# Reshaping a minibinder against a FeoA-like domain

The binder covered a patch of the target where beta strands displayed leucine, isoleucine and alanine side chains, bordered by helices, loops and several arginines. That target was a ferrous iron transporter FeoA-like domain-containing protein from Alphaproteobacteria. All structures and binding effects described here were computed, and none was measured in an experiment.

Target sequence: MRKIPTSLDQLANRQRAVISGFLAAHGGLTQKLREIGFAEGDEVEILHRGLIGGSPLSVRLNRCIIALRKTEASQIQVVCVS

Starting binder, 77 residues: PEILELKDNKAVYKNKLGLEIEFIYEDGELLVDFAGNSSIDTIAVPSSEEPDYFSVTVYFEKDGKNYTTTFKIKKPQ

Computed backbone of the complex, before any changes:
Amino acid sequence: MRKIPTSLDQLANRQRAVISGFLAAHGGLTQKLREIGFAEGDEVEILHRGLIGGSPLSVRLNRCIIALRKTEASQIQVVCVS
Amino acid sequence: PEILELKDNKAVYKNKLGLEIEFIYEDGELLVDFAGNSSIDTIAVPSSEEPDYFSVTVYFEKDGKNYTTTFKIKKPQ
Repeated sequence: MRKIPTSLDQLANRQRAVISGFLAAHGGLTQKLREIGFAEGDEVEILHRGLIGGSPLSVRLNRCIIALRKTEASQIQVVCVS
Repeated sequence: PEILELKDNKAVYKNKLGLEIEFIYEDGELLVDFAGNSSIDTIAVPSSEEPDYFSVTVYFEKDGKNYTTTFKIKKPQ
């Protein structure tokens, strides 16, 4: 059951991580996420999950809060920070 | 621009395309709790740069078309 998170959607609430990359399969979505401000090296954490299915996610990106669905968040690869 | 107000620390944005987003105000932050529509691919970006308002930009896709909308949510007094 226990897994080490590898994408943003897998983080526990308030678990901090650093963006390490993006999946190529969602090129248009990846471009949109980069335009919003997601970039390798940025710190992220999950603040809130929706009641139904745990989506959308309220994500802290540095000092901004951005809402993503699980499918968008799964595009964002992460490395957890202890 | 459309201005929403919080009721019991919540606000709901709805539009004619079936987009529905519920916002929760908590500890000075605007969080999203999406109550009902999983068929619209949506990214919402609240900003708190103004003292009296959150500015919200929403990027969404429906039926292969991309949309952007902006509205404000008045901060609690």

In the starting model, the binder's third and fourth strands made most of the contacts, and the loop between them reached target Arg69. Each design was built on and compared with the reference, meaning the best design up to that point.

1. L30F was evaluated for its effect on binding, and the prediction was unfavorable. Binder Leu30, on the third strand, had only grazed target Ile65. With the bulkier phenylalanine, the binder could not be placed reliably, a result that so light a contact did not explain.

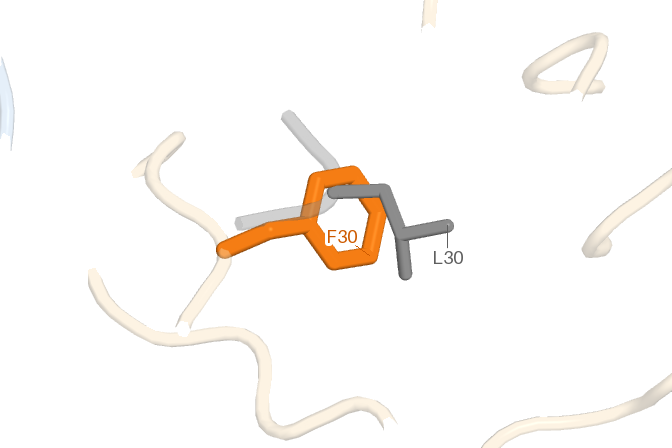
L30F, with no target residue near enough to draw; close-ups show old side chains in gray, new ones in orange and target residues in blue. The close-ups each come from a single predicted structure, whose polar contacts are dashed; only those that persist from model to model count as bonds in the text.

2. Bearing D33V+F34I, the binder was predicted to bind less strongly. On its third strand, Asp33 had rested against target Leu51, and Phe34 had brushed target Pro56. No dependable pose emerged with the two beta-branched replacements, and their effects could not be separated.

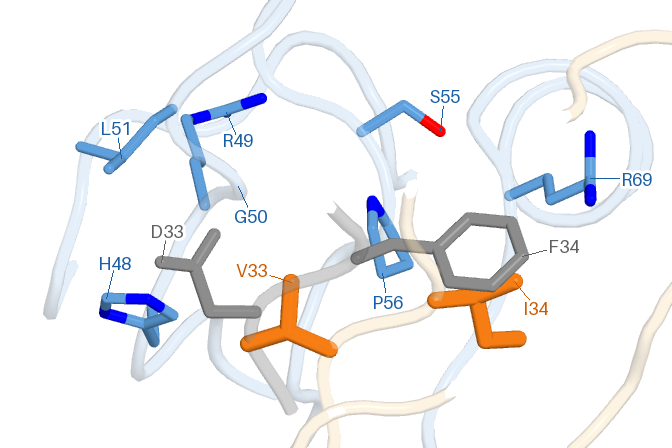
D33V+F34I laid onto the earlier pose, near target His48, Leu51 and Pro56.

3. Here's what V32H+T42Q did: it lowered predicted affinity. Binder Val32 had nestled against target Pro56 and Ala67, with a backbone hydrogen bond to target Ser58, while Thr42 on the binder's fourth strand made only glancing contacts. A larger, polar histidine may have suited that small nonpolar patch poorly, but the new pose was uncertain and either substitution could have been responsible.

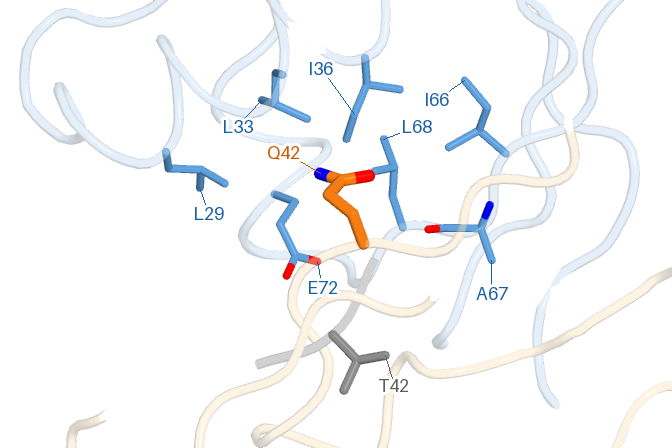
T42Q laid onto the earlier pose, near target Ala67, Leu68 and Glu72.

4. V32A+A35G drew a flag for a possible loss of predicted affinity. Alanine at binder position 32 offered less surface to target Pro56 and Ala67. Binder Ala35 had no steady partner, though glycine could have loosened its strand. Both explanations remained guesses, since the model found no convincing arrangement.

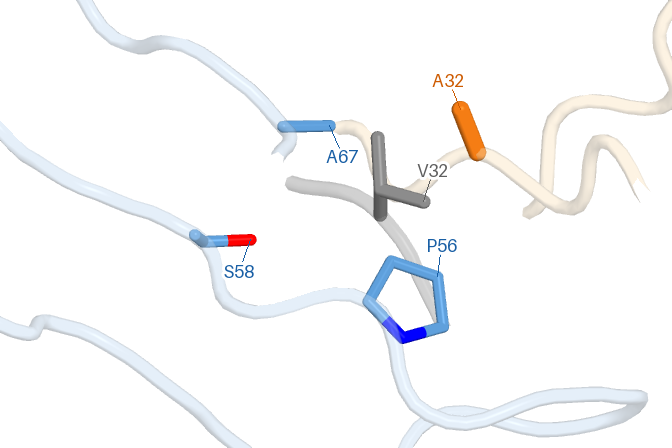
V32A beside target Pro56, Ser58 and Ala67.

5. If L31F went ahead, the reference was expected to remain the better binder. Leu31, on the binder's third strand, had lain across target Leu47, His48, Ser58 and Ile65. Phenylalanine kept the nonpolar character in a wider, flatter shape, and left the binder's placement in doubt.

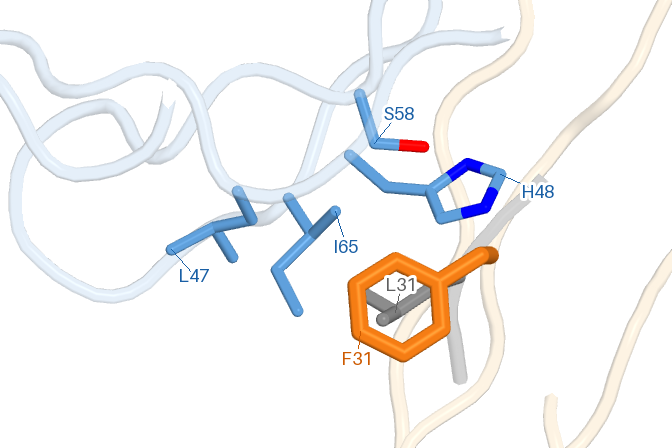
L31F with target Leu47, His48, Ser58 and Ile65.

6. D41S was evaluated, and the computed call was favorable. Asp41, on the binder's fourth strand, had held its negative charge close to target Glu72. Neutral serine merely skimmed target Ala67, so the gain plausibly came from relieving repulsion, even though binder Ile40 lost its backbone hydrogen bond to target Arg69. This design became the reference.

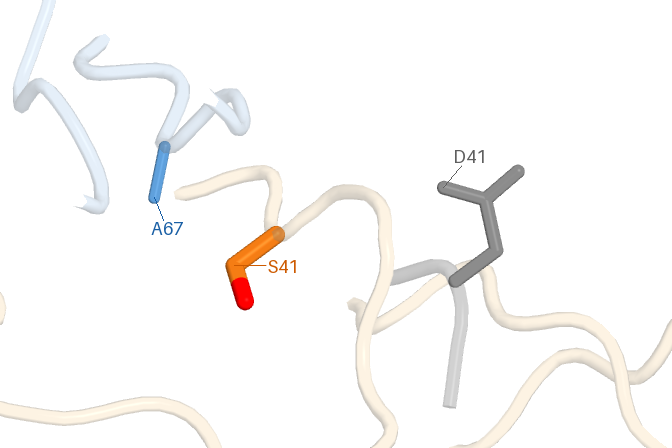
D41S near target Ala67, with the old binder laid onto the new pose.

7. With L31I, the binder bound less strongly in the model. In the new reference, binder Leu31 had contacted target Leu47, His48 and Ser58; isoleucine retained only His48. The pose moved, and despite some new contacts elsewhere, binder Asp33 lost its hydrogen bonds to target His48 and Leu51. Branching closer to the backbone seemed a poor fit here.

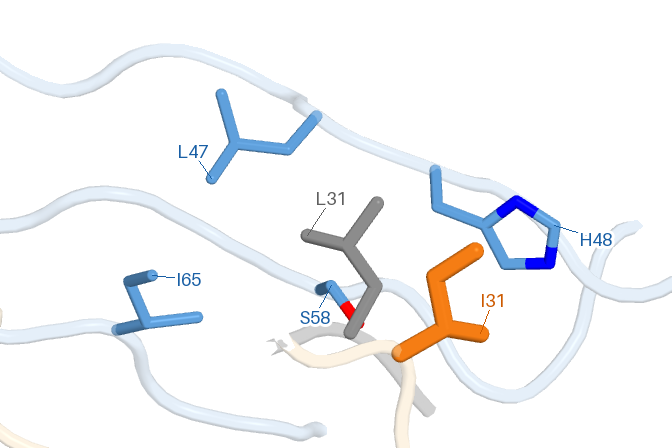
L31I with target Leu47, His48, Ser58 and Ile65.

8. Here's what N37Q+Y59H did: it sharply lowered predicted affinity. Binder Asn37, in the loop, had only lightly touched target Arg69, as binder Tyr59 had target Lys32. The pair yielded no trustworthy pose, and those faint contacts did not account for so large a drop.

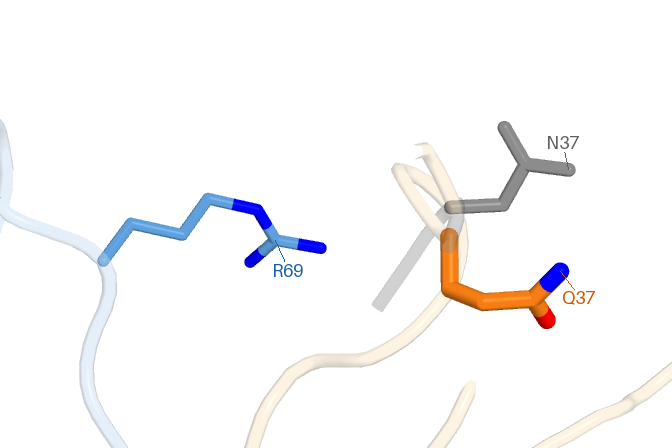
N37Q beside target Arg69.

9. L31F, now on the Ser41 background, was flagged for a possible loss of computed affinity. The ring met target Leu47, His48 and Ser58, just as leucine had. However, binder Ile24 came away from target His48, and binder Asp33 lost its packing against target Leu51, suggesting that the ring was accommodated at its neighbors' expense.

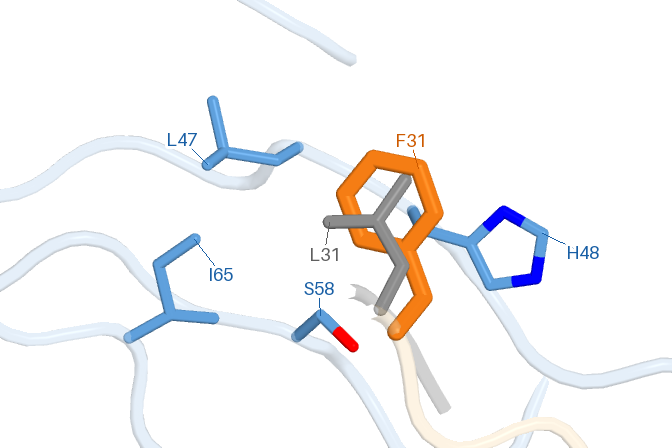
L31F among target Leu47, His48, Ser58 and Ile65.

10. If V32I went ahead, the reference was predicted to be the better binder by far. Isoleucine added just one carbon where binder Val32 had met target Pro56 and Ala67, yet no reliable complex resulted. This single substitution suggested a site with very little room to spare.

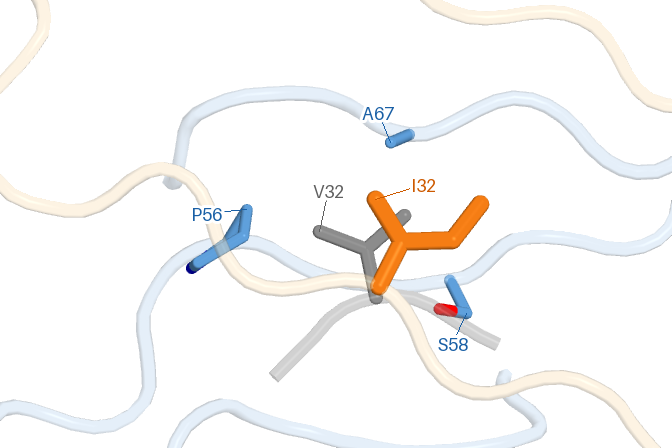
V32I beside target Pro56, Ser58 and Ala67.

11. S38G was assessed for its effect on binding, and the prediction was neutral. Ser38, in the binder's loop, had made a backbone hydrogen bond to target Arg69, which glycine scarcely reached. That bond apparently mattered little, and the reference kept its serine.

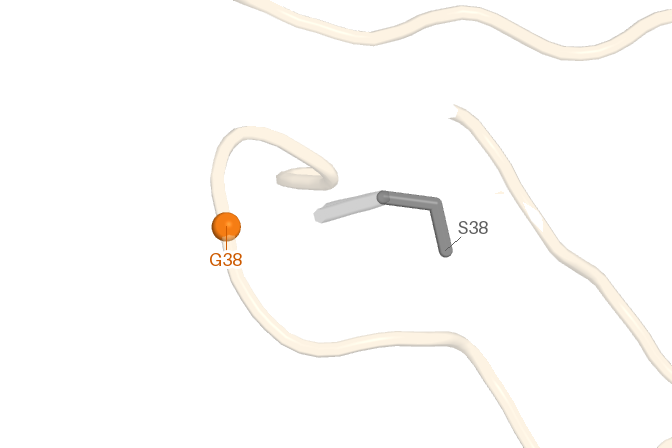
S38G, with the old binder laid onto the new pose and no target residue near enough to draw.

12. Carrying D33L+S41L, the binder was expected to bind less strongly. Binder Leu33 still leaned on target Leu51, but lacked aspartate's hydrogen bond to target His48 and its backbone pairing with Leu51. Binder Leu41 only grazed target Ile66, Ala67 and Leu68, while binder Ile24 lost contact with target His48. The missing hydrogen bonds were a plausible cause, though neither substitution was tested alone.

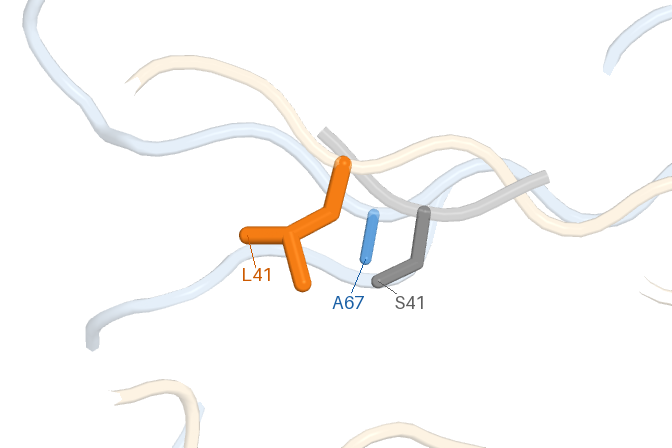
S41L near target Ala67.

13. Here's what I24S did: it greatly reduced modelled affinity. Ile24 had reached from the binder's second strand to target His48, and with a small, polar serine there the pose became unreliable. The loss may have reflected that contact, or weaker support for the binder's own fold.

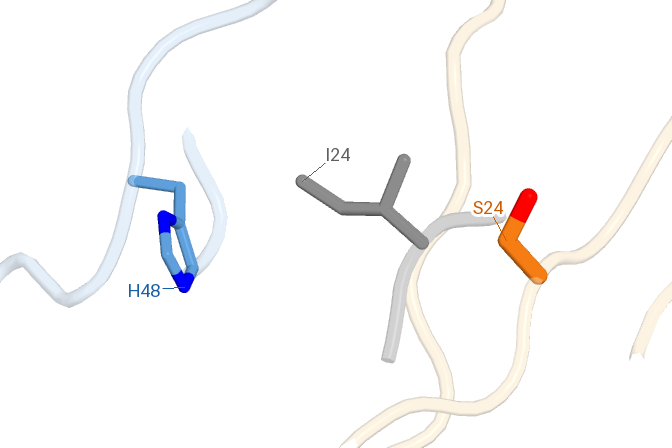
I24S beside target His48.

14. L31F+P46I drew a flag for a large predicted gain in affinity. Pro46, on the binder's fourth strand, had hardly reached target Arg63. Isoleucine, which has the backbone NH that proline lacks, formed a backbone-to-backbone hydrogen bond with target Ile65 and packed against it. The pose shifted: binder Phe31 added target Ile65 to its partners, binder Ala44 paired with the backbone of target Ala67, and binder Ile43 met target Leu68 and Glu72. Binder Ile24, Glu29 and Ser38 gave up contacts with target His48, Arg14 and Arg69, respectively. Since L31F alone had been unfavorable, better strand pairing through Ile46 was the likely driver, although the two substitutions may have cooperated. Both joined D41S in the new reference.

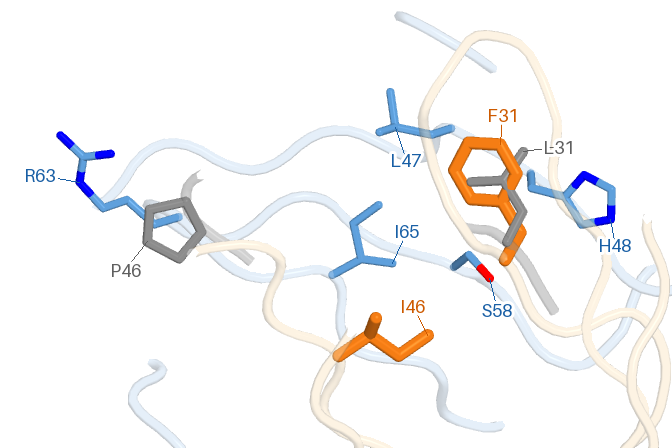
L31F+P46I with target Leu47, His48, Ser58, Arg63 and Ile65.

15. If L30I+F34V went ahead, the reference was predicted to be matched as a binder. Binder position 30 still skimmed target Ile65, and valine at binder position 34 lay against target Ile52 as phenylalanine had. Both sites seemed to accept these nonpolar alternatives, but the pair was not carried forward.

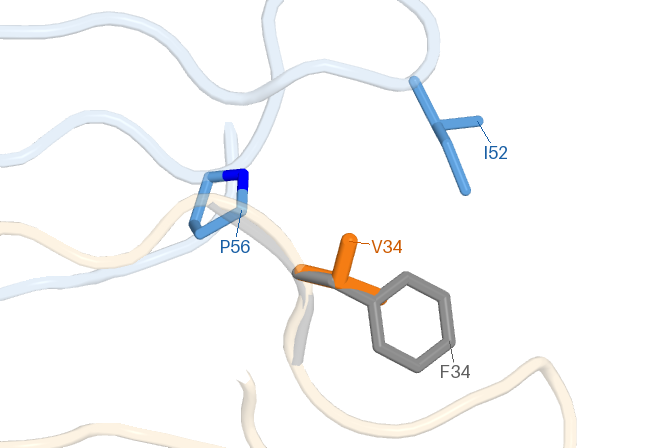
F34V near target Ile52 and Pro56.

16. V32Q+S41D was evaluated, and the prediction was strongly unfavorable. Binder Gln32 stayed against target Pro56 and Ala67 but lost the backbone hydrogen bond to target Ser58. Its neighbor Asp33 traded its previous contacts with target His48 and Leu51 for a different hydrogen bond to the Leu51 backbone. Binder Asp41 formed a salt bridge with target Arg69, which did not rescue the design. Crowding at position 32 would fit the V32I result, though the restored charge could also have contributed.

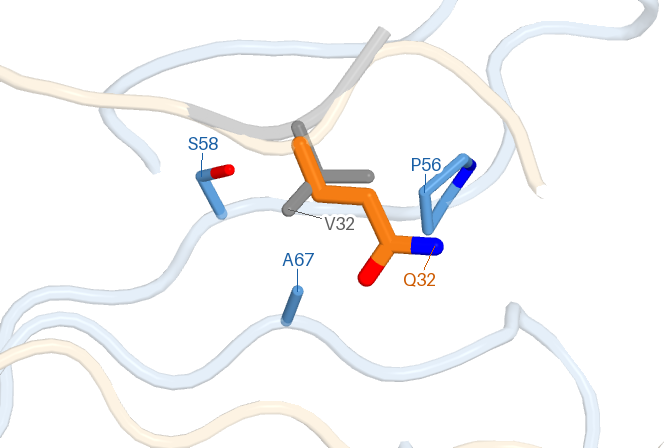
V32Q beside target Pro56, Ser58 and Ala67.

17. Bearing A35G+S38P, the binder was computed to bind less strongly. Binder Ala35 had by now settled against target Pro56, and glycine left only a trace of that contact. Binder Asn37, Pro38 and Ile40 gained backbone hydrogen bonds to target Arg69, while binder Asp33 lost its bond to target His48. The gains around the loop apparently did not repay the losses along the strand.

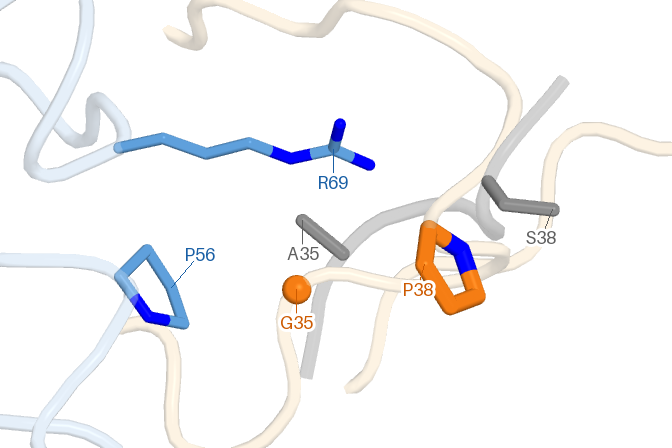
A35G+S38P with target Pro56 and Arg69.

18. Here's what I46D did: it cut predicted affinity steeply. Binder Asp46 touched target Cys64 and lost both the packing and the backbone pairing with target Ile65. As the pose moved, binder Phe34 found new contacts, but binder Glu29 lost its salt bridge to target Arg60 and binder Phe31 left target Leu47. Aspartate also has a backbone NH, so this position appeared to need a nonpolar side chain as well.

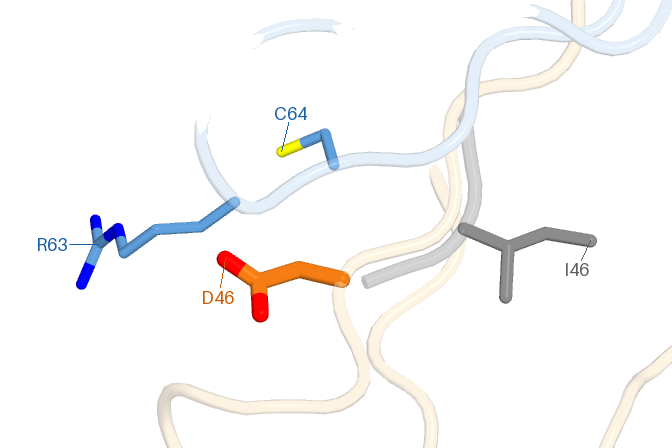
I46D near target Arg63 and Cys64, with the old binder laid onto the new pose.

19. D33E was flagged as likely to leave predicted affinity unchanged. Binder Glu33 preserved the hydrogen bond to target His48, along with the backbone pairing and packing at target Leu51. The site seemed to accept a carboxylate at either length, and the reference kept aspartate.

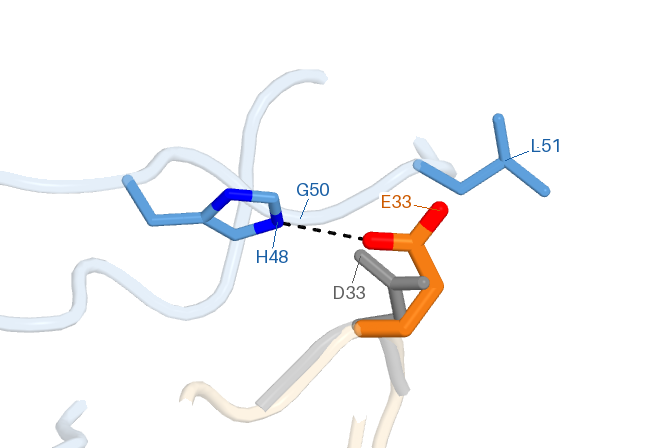
D33E with target His48, Gly50 and Leu51.

The best overall was design 14, which carried L31F+D41S+P46I. It was predicted to bind far better than the starting binder, with a confidently modelled interface.

Final sequence: PEILELKDNKAVYKNKLGLEIEFIYEDGELFVDFAGNSSISTIAVISSEEPDYFSVTVYFEKDGKNYTTTFKIKKPQ

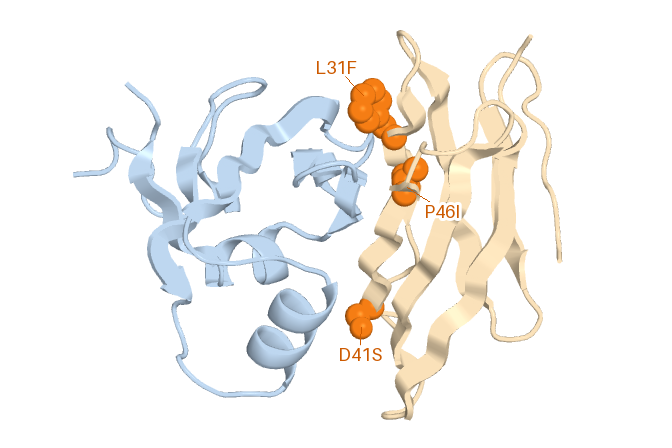
The final complex, with the target in pale blue, the binder in pale orange and the side chains of L31F+D41S+P46I as orange spheres.

The predictions favored a binder that held this target with two strands. On the fourth, binder Ala44 and Ile46 paired with the backbone of target Ala67 and Ile65, while binder Ile43 and Val45 supplied nonpolar packing. Position 46 did best with isoleucine, and neutral serine was preferred to aspartate at position 41. Beyond that strand, binder Tyr59 rested on target Lys32 and Ile36.

On the binder's third strand, the models favored Glu29 opposite target Arg60, a compact valine at position 32 against target Pro56 and Ala67, and an acidic side chain at position 33 for target His48. Phenylalanine at position 31 was favored only alongside Ile46. The predictions argued against enlarging Val32, placing isoleucine at 31 or aspartate at 46, swapping Ile24 for serine, and giving up strand contacts for loop hydrogen bonds to target Arg69.